The target is a resolvase/invertase-type recombinase catalytic domain-containing protein from Bacillaceae, and the sequence shown may be one domain of it. The binder is a small helical protein of 67 residues.

Target sequence: MAFKKLPYKKALVVDVNGNLGHVSDLTEEFSIDIYSVFEIEDEEYKEVRRNIGLTLNFRELLSENDVDVIVVNSISDFSNFEQLFSLVHFFTFIKFNIVFANERIDTGKKQSLFEVLQYVQSSFSKAG

Starting binder sequence: MSKKELRDEIFSALWELFGEVDKKDEYDPRDLHPLLFEVIMIMKYGSKKEIKDAKKMLKDIIKEVKQ

The predicted pose of the binder on its target:
């Protein structure tokens, strides 16, 4: 998948497993500033997800700092679909788009539904 | 019906659902990603009964979207 243009200016990066090569490639290519990098197992991040008041405060913090996108290195970095689902659910709830840098998938675009579906279907075909 | 055959039918239903949603302007793709991943988890970890139930759920949603 290729992006011709991205509208985003500033990203929160969620670090799944320490691999950020594709994040670096994407953000340099499209001149996206990095606000912060949160490890996915960070206890503060996990606490934010458990409490609606903290979740809403976190959304406001990101908005106040002009964060307009969440960037993740790759779908393939996740150890299991539960971890990926949790991340997608959380940022969907607070209305942020997620860009998967390696796959060049933007959850804010309708095409992302087909792109993720194709990725997952290939994974099941390989197992069968 | 085998689990493999059931999963193939679920993928077909998901392609159909997203095709119908793509025709409409009122659906936010972000709202559909949690549904997609929930169904994926059922396909991967679910019993045959749970997978059949997910297929029925998808077929019902497709009917509603087409209306």
């Amino acid at each position: 998948m290729a992006f011709k243009k991205l509208p985003y200016k500033k990203a929160l990066v969620v670090d799944v497993n320490g691999n950020l090569g594709h994040v670096s490639d994407l953000t340099e290519e499209f001149s996206i500033d990095i606000y912060s990098v949160f490890e996915i197992e960070d206890e503060e991040y996990k606490e934010v997800r458990r409490n609606i008041g903290l979740t809403l405060n976190f959304r406001e913090l990101l908005s106040e700092n002009d964060v307009d996108v969440i960037v993740v290195n790759s779908i393939s970095d996740f150890s299991n679909f539960e971890q990926l689902f949790s991340l997608v659910h959380f940022f969907t709830f607070i209305k942020f788009n997620i860009v998967f840098a390696n796959e060049r998938i933007d959850t804010g675009k309708k095409q992302s539904l087909f792109e993720v579906l194709q990725y997952v279907q290939s994974s099941f075909s390989k197992a069968g | 019906m085998s689990k493999k055959e059931l999963r193939d039918e679920i993928f077909s239903a998901l392609w159909e659902l997203f095709g119908e949603v793509d025709k409409k302007d009122e659906y936010d793709p972000r709202d559909l990603h949690p549904l997609l991943f929930e169904v994926i988890m059922i396909m991967k970890y679910g019993s045959k009964k749970e997978i059949k139930d997910a297929k029925k759920m998808l077929k019902d949603i497709i009917k509603e979207v087409k209306q």

The starting design lays two helices against the target. On helix 1, the binder's F11, L14, W15 and F18 form a greasy stripe against the target's F114, L117, V120, Q121 and F124. On helix 2, the binder's H33, L36, F37, I40 and M41 cover a second patch that includes the target's F81, F85, V88 and V116. Polar contacts frame the edges: the binder's D31 forms a salt bridge with the target's K95, and D22 and K24 make backbone hydrogen bonds to the target's K110.

Structures and outcomes alike are computed: each effect on binding comes from a calculated interface score, and nothing here was measured in a laboratory. Each round tests substitutions on the working design, the best version so far.

## Round 1: H33N and S47T

What happens when the histidine on helix 2 becomes a smaller polar residue? H33 rests against the target's T107, S112, L113 and V116 and hydrogen-bonds to S112. S47T is paired with it, in a loop with no steady target contact.

Result: The pair is predicted to be strongly deleterious, and the working design stays as it was. N33 only grazes the target's T92 and L113, while T47 still touches nothing steadily. The binder's R30 also loses its hydrogen bond to the backbone of the target's K95. Asparagine is probably too small to replace the ring's contacts, though the two changes are not separated.

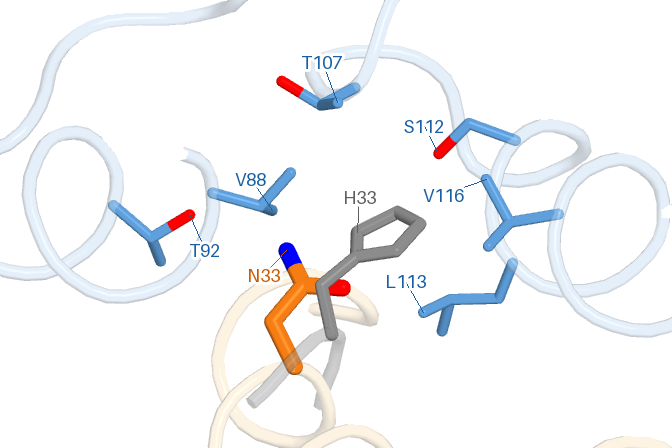
Close-up of H33N, with the old side chain gray, the new one orange and the target's V88, T92, T107, S112, L113 and V116 blue. These views use one predicted model apiece and draw its polar contacts as dashes; a bond that most other predictions lack is treated as absent in the text.

## Round 2: F11G and W15H

How much does the interface depend on the two large aromatics of helix 1? F11 touches the target's L117, V120, Q121 and F124. W15 covers F114, L117 and Q118 and hydrogen-bonds to Q121. Here F11 becomes glycine and W15 becomes histidine.

Result: Predicted binding is far weaker, and neither substitution is kept. G11 has only slight contact with the target's L117 and Q121, and H15 reaches F114 alone. The likely reason is the loss of nonpolar surface, since glycine has no side chain to offer, but the pair cannot be divided into shares of blame.

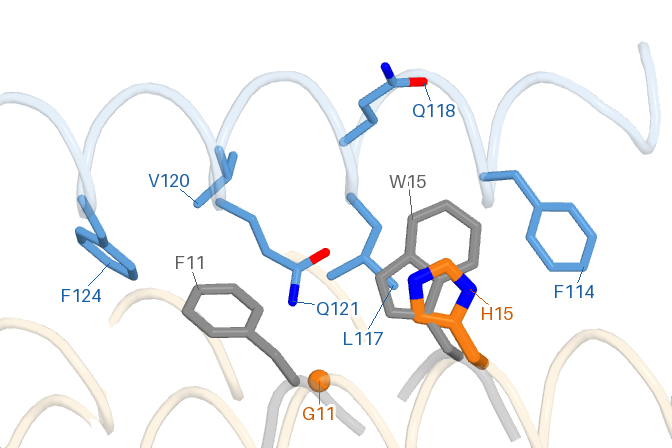
Close-up of W15H and F11G beside the target's F114, L117, Q118, V120, Q121 and F124.

## Round 3: F11M, R30K, L36F and F37M

Can the greasy residues be exchanged for other greasy residues? F11 and F37 become methionine, L36 becomes phenylalanine, and R30 becomes lysine. Before the change, F11 sits on the target's L117, V120, Q121 and F124; L36 touches V116; F37 touches L84, F85, V88 and V116; and R30 hydrogen-bonds to the backbone of K95.

Result: The set underperforms in silico by a wide margin, so the working design is unchanged. The model finds no dependable placement for the altered binder, which leaves no new contacts to read. Two aromatic rings are lost at once, which may matter, but nothing here isolates any of the four.

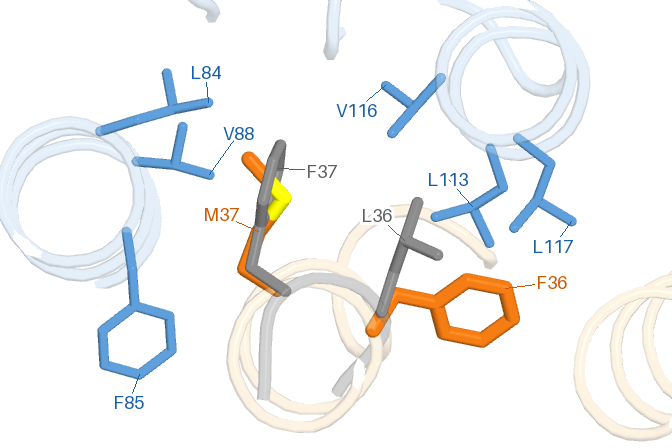
Close-up of F37M and L36F beside the target's L84, F85, V88, L113, V116 and L117.

## Round 4: H33N, F37A, E38D and K52R

What if helix 2 loses bulk at two contact positions? H33N returns, now with F37A, E38D and K52R. H33 and F37 have the contacts already described, E38 lightly touches the target's F85, and K52 on helix 3 has no steady contact.

Result: The combination is computed to be highly unfavorable and is not carried forward. N33 now touches only the target's V88, and A37 only F85; D38 and R52 have no steady contact. The binder's L36 and I40 pick up some contacts, but R30 and D31 both lose their bonds to the target's K95. Smaller side chains at 33 and 37 probably leave the surface poorly covered, though the four changes are not separated.

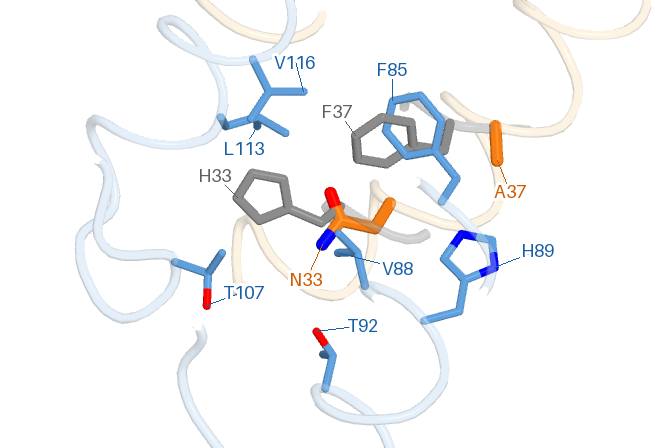
Close-up of H33N and F37A beside the target's F85, V88, H89, T92, T107, L113 and V116.

## Round 5: M41R

Can a charged side chain stand in for a greasy one near the target's E82? M41, on helix 2, lies against F81, E82 and F85.

Result: The predicted effect is neutral, and the working design keeps M41. R41 still covers the target's F81 and E82 and adds a salt bridge with E82, but gives up F85. The new attraction between opposite charges may roughly offset the lost nonpolar contact.

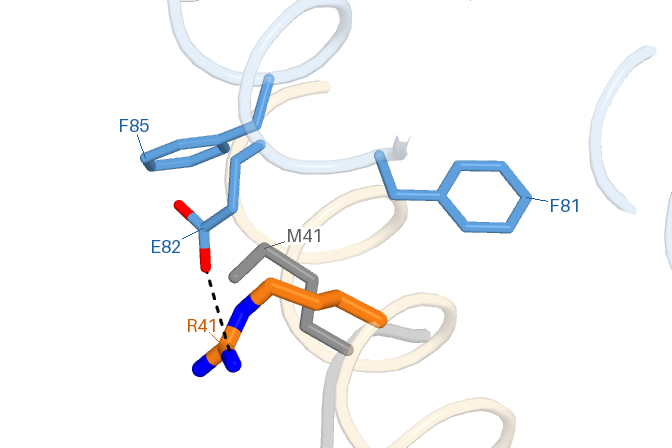
Close-up of M41R beside the target's F81, E82 and F85.

## Round 6: W15R, D22M, H33W and I40T

What does a four-way change across both helices do? W15 and H33 have their original contacts. D22 makes a backbone hydrogen bond to the target's K110 and touches F114, while I40 rests on F81 and V120. They become arginine, methionine, tryptophan and threonine.

Result: This version outperforms the working design in silico, and all four substitutions are carried forward. R15 hydrogen-bonds to the target's Q118 and Q121 and still touches L117. M22 lies against K110 and F114, W33 keeps the old contacts of H33 and adds V88, and T40 touches F81 and F85. The binder's K44 gains a salt bridge with E82, while D31 loses its own with K95. The broad aromatic surface of W33 is a plausible contributor, but no single change can be credited.

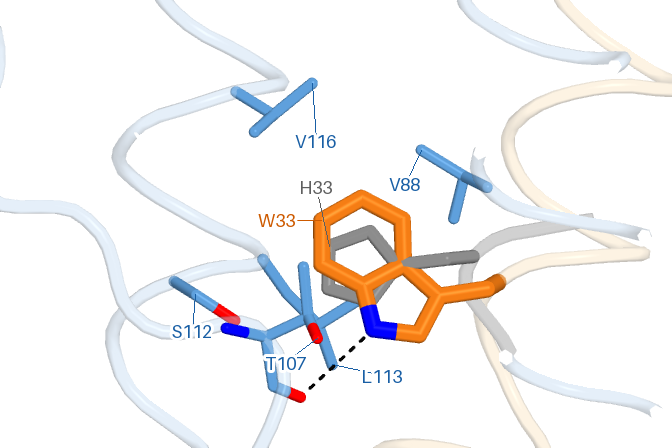
Close-up of H33W beside the target's V88, T107, S112, L113 and V116.

## Round 7: M43L and Y45S

Do the residues toward the end of helix 2 need their particular side chains? M43 touches the target's F124. Y45 rests on E82 and hydrogen-bonds to it. They become leucine and serine.

Result: Predicted binding is about the same, and the working design keeps M43 and Y45. L43 retains the contact with F124, as one nonpolar side chain can often do for another. S45 has no steady contact, which suggests that the tyrosine's bond to E82 adds little to the prediction, unless the leucine is quietly compensating.

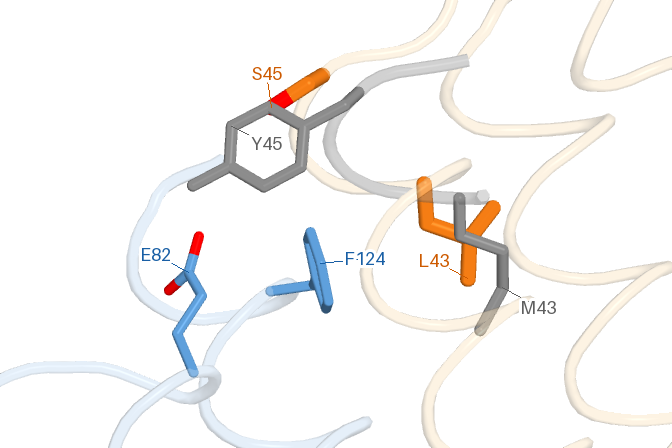
Close-up of M43L and Y45S beside the target's E82 and F124.

## Round 8: K24E

Does the sign of the charge matter at the loop after helix 1? K24 makes a backbone hydrogen bond to the target's K110.

Result: The reversal is predicted to be neutral, and K24 stays. E24 makes the same backbone hydrogen bond to K110. Because that bond does not use the side chain, a change of side chain can plausibly leave it intact.

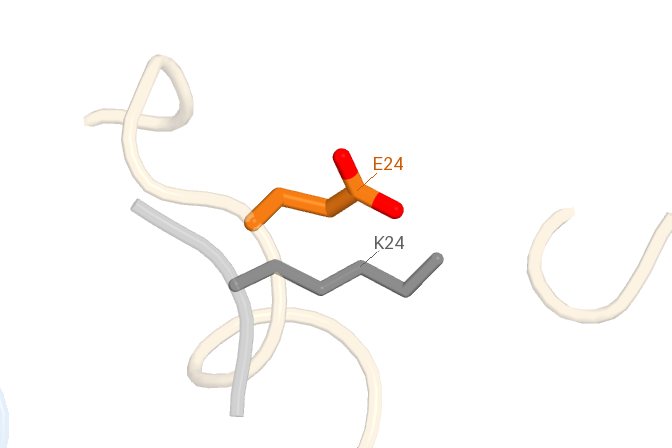
Close-up of K24E, where no target residue is close enough to be drawn.

## Round 9: L14R

Can the greasy stripe of helix 1 accept a charge in its middle? L14 rests against the target's L117.

Result: The predicted effect is strongly negative, and L14 is retained. The modelled complex no longer has a trustworthy arrangement, so R14 cannot be assigned contacts. An arginine is costly to bury against a nonpolar residue such as L117, which probably accounts for the drop. This substitution was tested alone, so the result belongs to position 14.

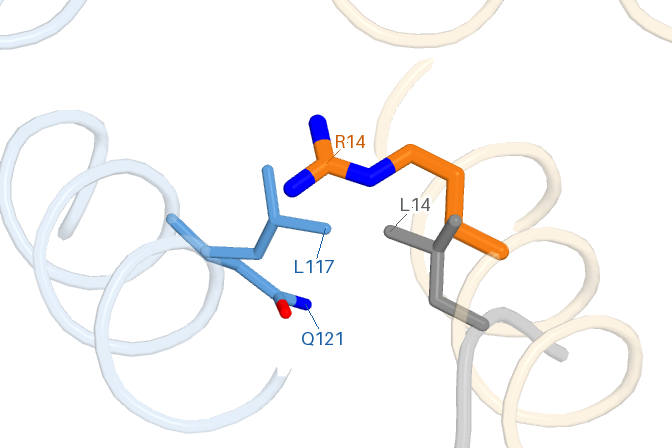
Close-up of L14R beside the target's L117 and Q121.

## Round 10: F11W, R15K, F18R and D25E

What if helix 1 is altered at four points together? F11 has its four original contacts, R15 touches the target's L117 and bonds to Q118 and Q121, F18 covers L113, F114 and L117, and D25 lightly touches K110. They become tryptophan, lysine, arginine and glutamate.

Result: The set is predicted to be severely deleterious, and none of it is kept. W11 holds L117, V120 and Q121 but loses F124. K15 has only a slight touch on Q121, R18 is left with F114, and E25 is much like D25. Charge in place of the F18 ring is a likely problem, but the other changes cloud the picture.

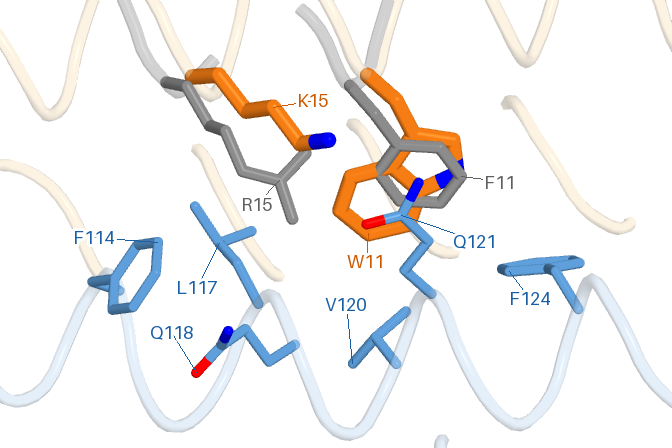
Close-up of F11W and R15K beside the target's F114, L117, Q118, V120, Q121 and F124.

## Round 11: F11W

Is a larger aromatic acceptable at position 11 by itself? F11 touches the target's L117, V120, Q121 and F124.

Result: The substitution underperforms in silico, though less drastically than the previous set, and F11 stays. W11 touches the same four target residues. The losses lie elsewhere: the binder's W33 no longer reaches S112 or L113, and Y45 leaves E82. The extra bulk may shift how the binder sits.

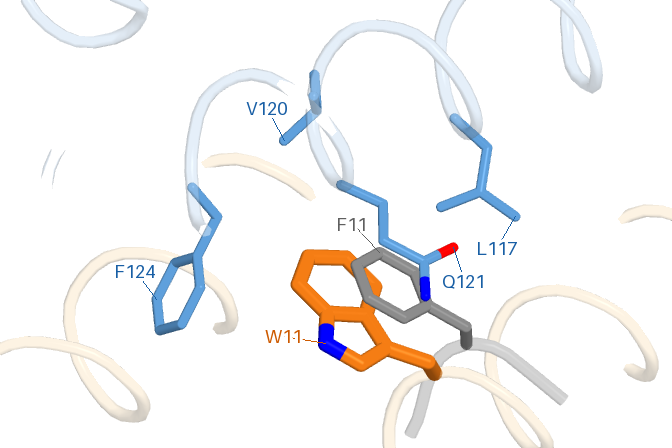
Close-up of F11W beside the target's L117, V120, Q121 and F124.

## Round 12: P29R

What does a long, charged side chain do at the start of helix 2? P29 rests against the target's K109, K110 and L113.

Result: The lone substitution is predicted to be beneficial, and R29 joins the working design. Its direct contacts shrink to the target's K110, the binder's M22 loses F114, and M41 gains F81. These contacts do not explain the improvement, especially as arginine and lysine carry like charges.

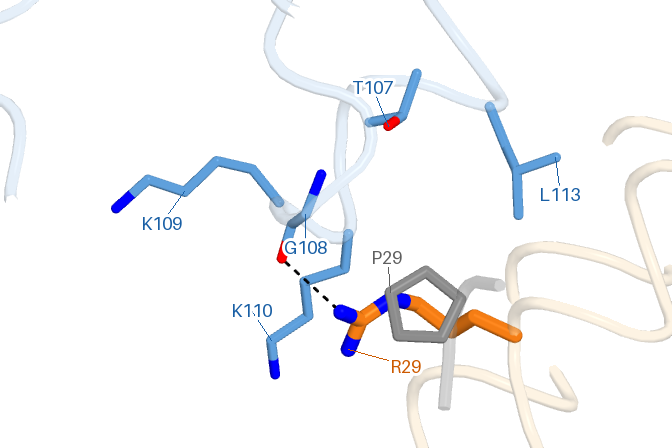
Close-up of P29R beside the target's T107, G108, K109, K110 and L113.

## Round 13: G19S and P34K

Can two positions at the margin of the interface matter? G19, on helix 1, grazes the target's F114, and P34, on helix 2, grazes H89. They become serine and lysine.

Result: Predicted binding is stronger, and both substitutions are carried forward. S19 still only grazes F114, and K34 has no steady contact. The gains appear at other binder residues: M22 touches the target's L113 and F114, and L36 reaches L117, while R29 gives up K110. The benefit may come through this added nonpolar contact, but the pair is not separated.

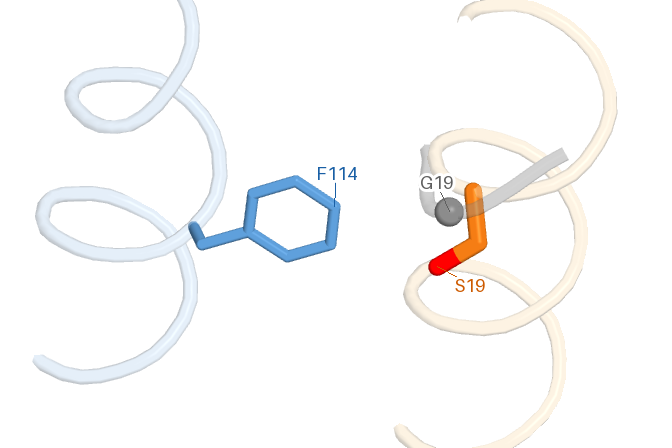
Close-up of G19S beside the target's F114.

## Round 14: F11M, L14I, F18Y and L36V

Will subtler changes to the greasy core be tolerated together? F11, L14 and F18 keep their familiar contacts, and L36 now touches the target's F85, V116 and L117. They become methionine, isoleucine, tyrosine and valine.

Result: The set is computed to be very unfavorable and is dropped. No reliable pose emerges, so the new side chains cannot be placed against the target. Changing several buried shapes at once may spoil their fit, but which one matters most is unknown.

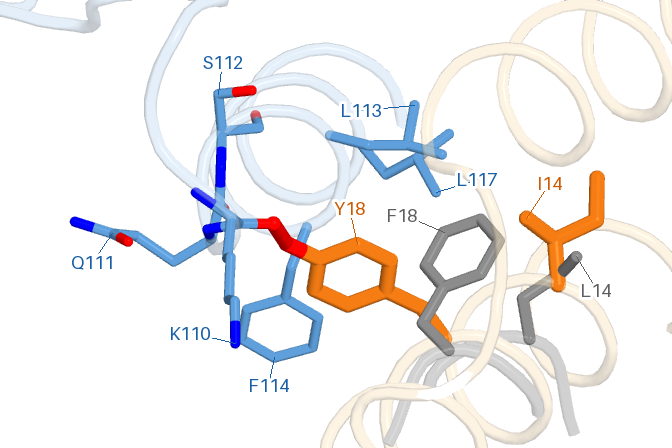
Close-up of F18Y and L14I beside the target's K110, Q111, S112, L113, F114 and L117.

## Round 15: L36I

Does the shape of the nonpolar residue at position 36 matter on its own? L36 touches the target's F85, V116 and L117.

Result: The prediction barely moves, and L36 stays. I36 keeps only F85, while neighboring binder residues adjust: R15 gains F114, F37 gains E82, and T40 trades F85 for F124. Isoleucine is as nonpolar as leucine and similar in size, which may be why the change is absorbed.

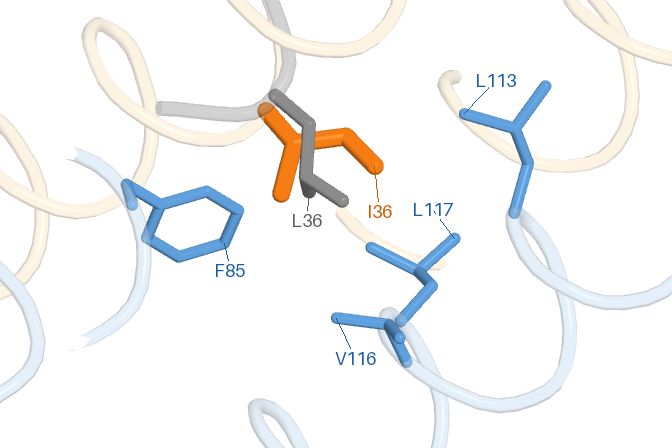
Close-up of L36I beside the target's F85, L113, V116 and L117.

## Round 16: F18M and W33R

What if each helix gives up a central aromatic? F18 covers the target's L113, F114 and L117. W33 spans F85, V88, T107, S112, L113 and V116. They become methionine and arginine.

Result: Predicted binding is much weaker, and both aromatics remain. The model cannot settle how the altered binder docks. Both rings are lost, and a charge enters a largely nonpolar patch, so either change could be responsible.

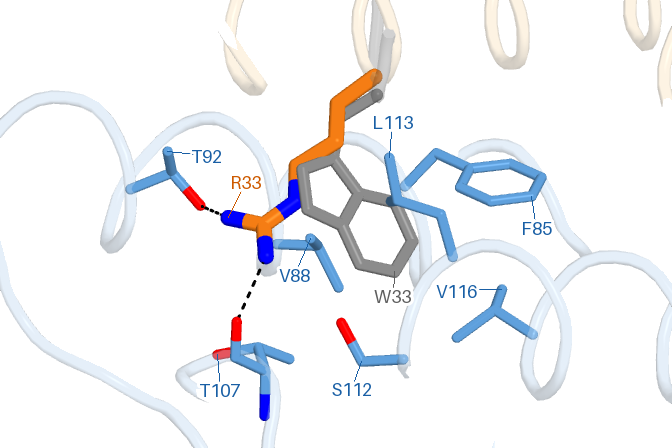
Close-up of W33R beside the target's F85, V88, T92, T107, S112, L113 and V116.

## Round 17: W33T

Can a small side chain serve at position 33 when nothing else changes? W33 has the same six target contacts as in the previous round.

Result: The substitution is predicted to be highly deleterious, and W33 stays. Once more the model offers no dependable pose. Threonine is much smaller than tryptophan and has no ring, so it probably cannot cover the same surface. With no partner change, the loss can be assigned to position 33.

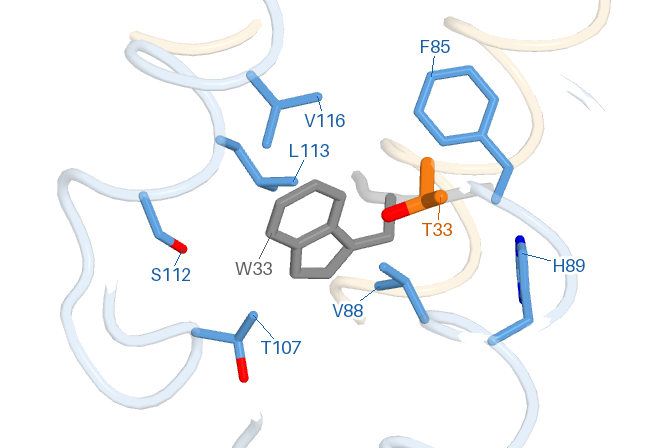
Close-up of W33T beside the target's F85, V88, H89, T107, S112, L113 and V116.

## The design that emerges

The best design overall is the version reached in round 13. It carries W15R, G19S, D22M, P29R, H33W, P34K and I40T, and is predicted to bind far better than the start.

Final binder sequence: MSKKELRDEIFSALRELFSEVMKKDEYDRRDLWKLLFEVTMIMKYGSKKEIKDAKKMLKDIIKEVKQ

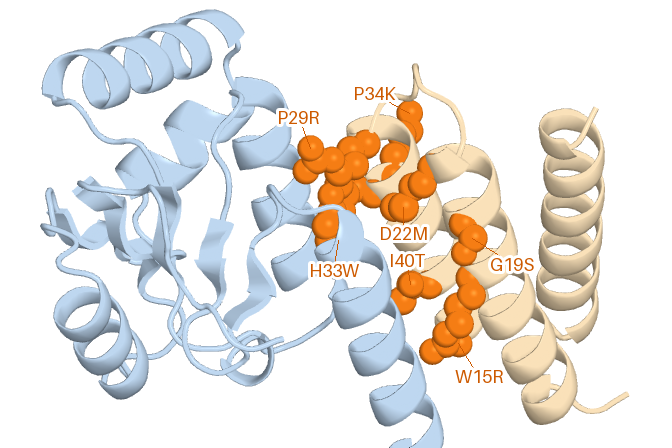
The whole final complex, with the target pale blue, the binder pale orange and the side chains that differ from the start shown as orange spheres.

## What this target wants from a binder

The predictions favor a nonpolar core shared by two helices. On helix 1, position 14 needs a greasy side chain: arginine alone is heavily penalized. Position 11 favors phenylalanine, since tryptophan alone does worse, and glycine and methionine appear only in losing sets. Phenylalanine also looks best at 18, though arginine, tyrosine and methionine were all tested there alongside other changes.

On helix 2, position 33 favors a broad aromatic. Threonine alone is strongly unfavorable, asparagine and arginine fail in company, and tryptophan arrives in a winning set. Position 36 accepts leucine or isoleucine. Phenylalanine at 37 is probably worth keeping, but its replacements were never tested alone.

Polar residues suit the rim. Arginine at 15 can bond to the target's Q118 and Q121, though it came with other changes. Arginine at 29 helps by itself, and in the final model it hydrogen-bonds to the backbone of the target's T107 and G108. Position 41 tolerates methionine or arginine, and 24 tolerates either charge.

The main things to avoid are charge within the greasy stripe, small side chains at position 33, and several simultaneous changes to the core.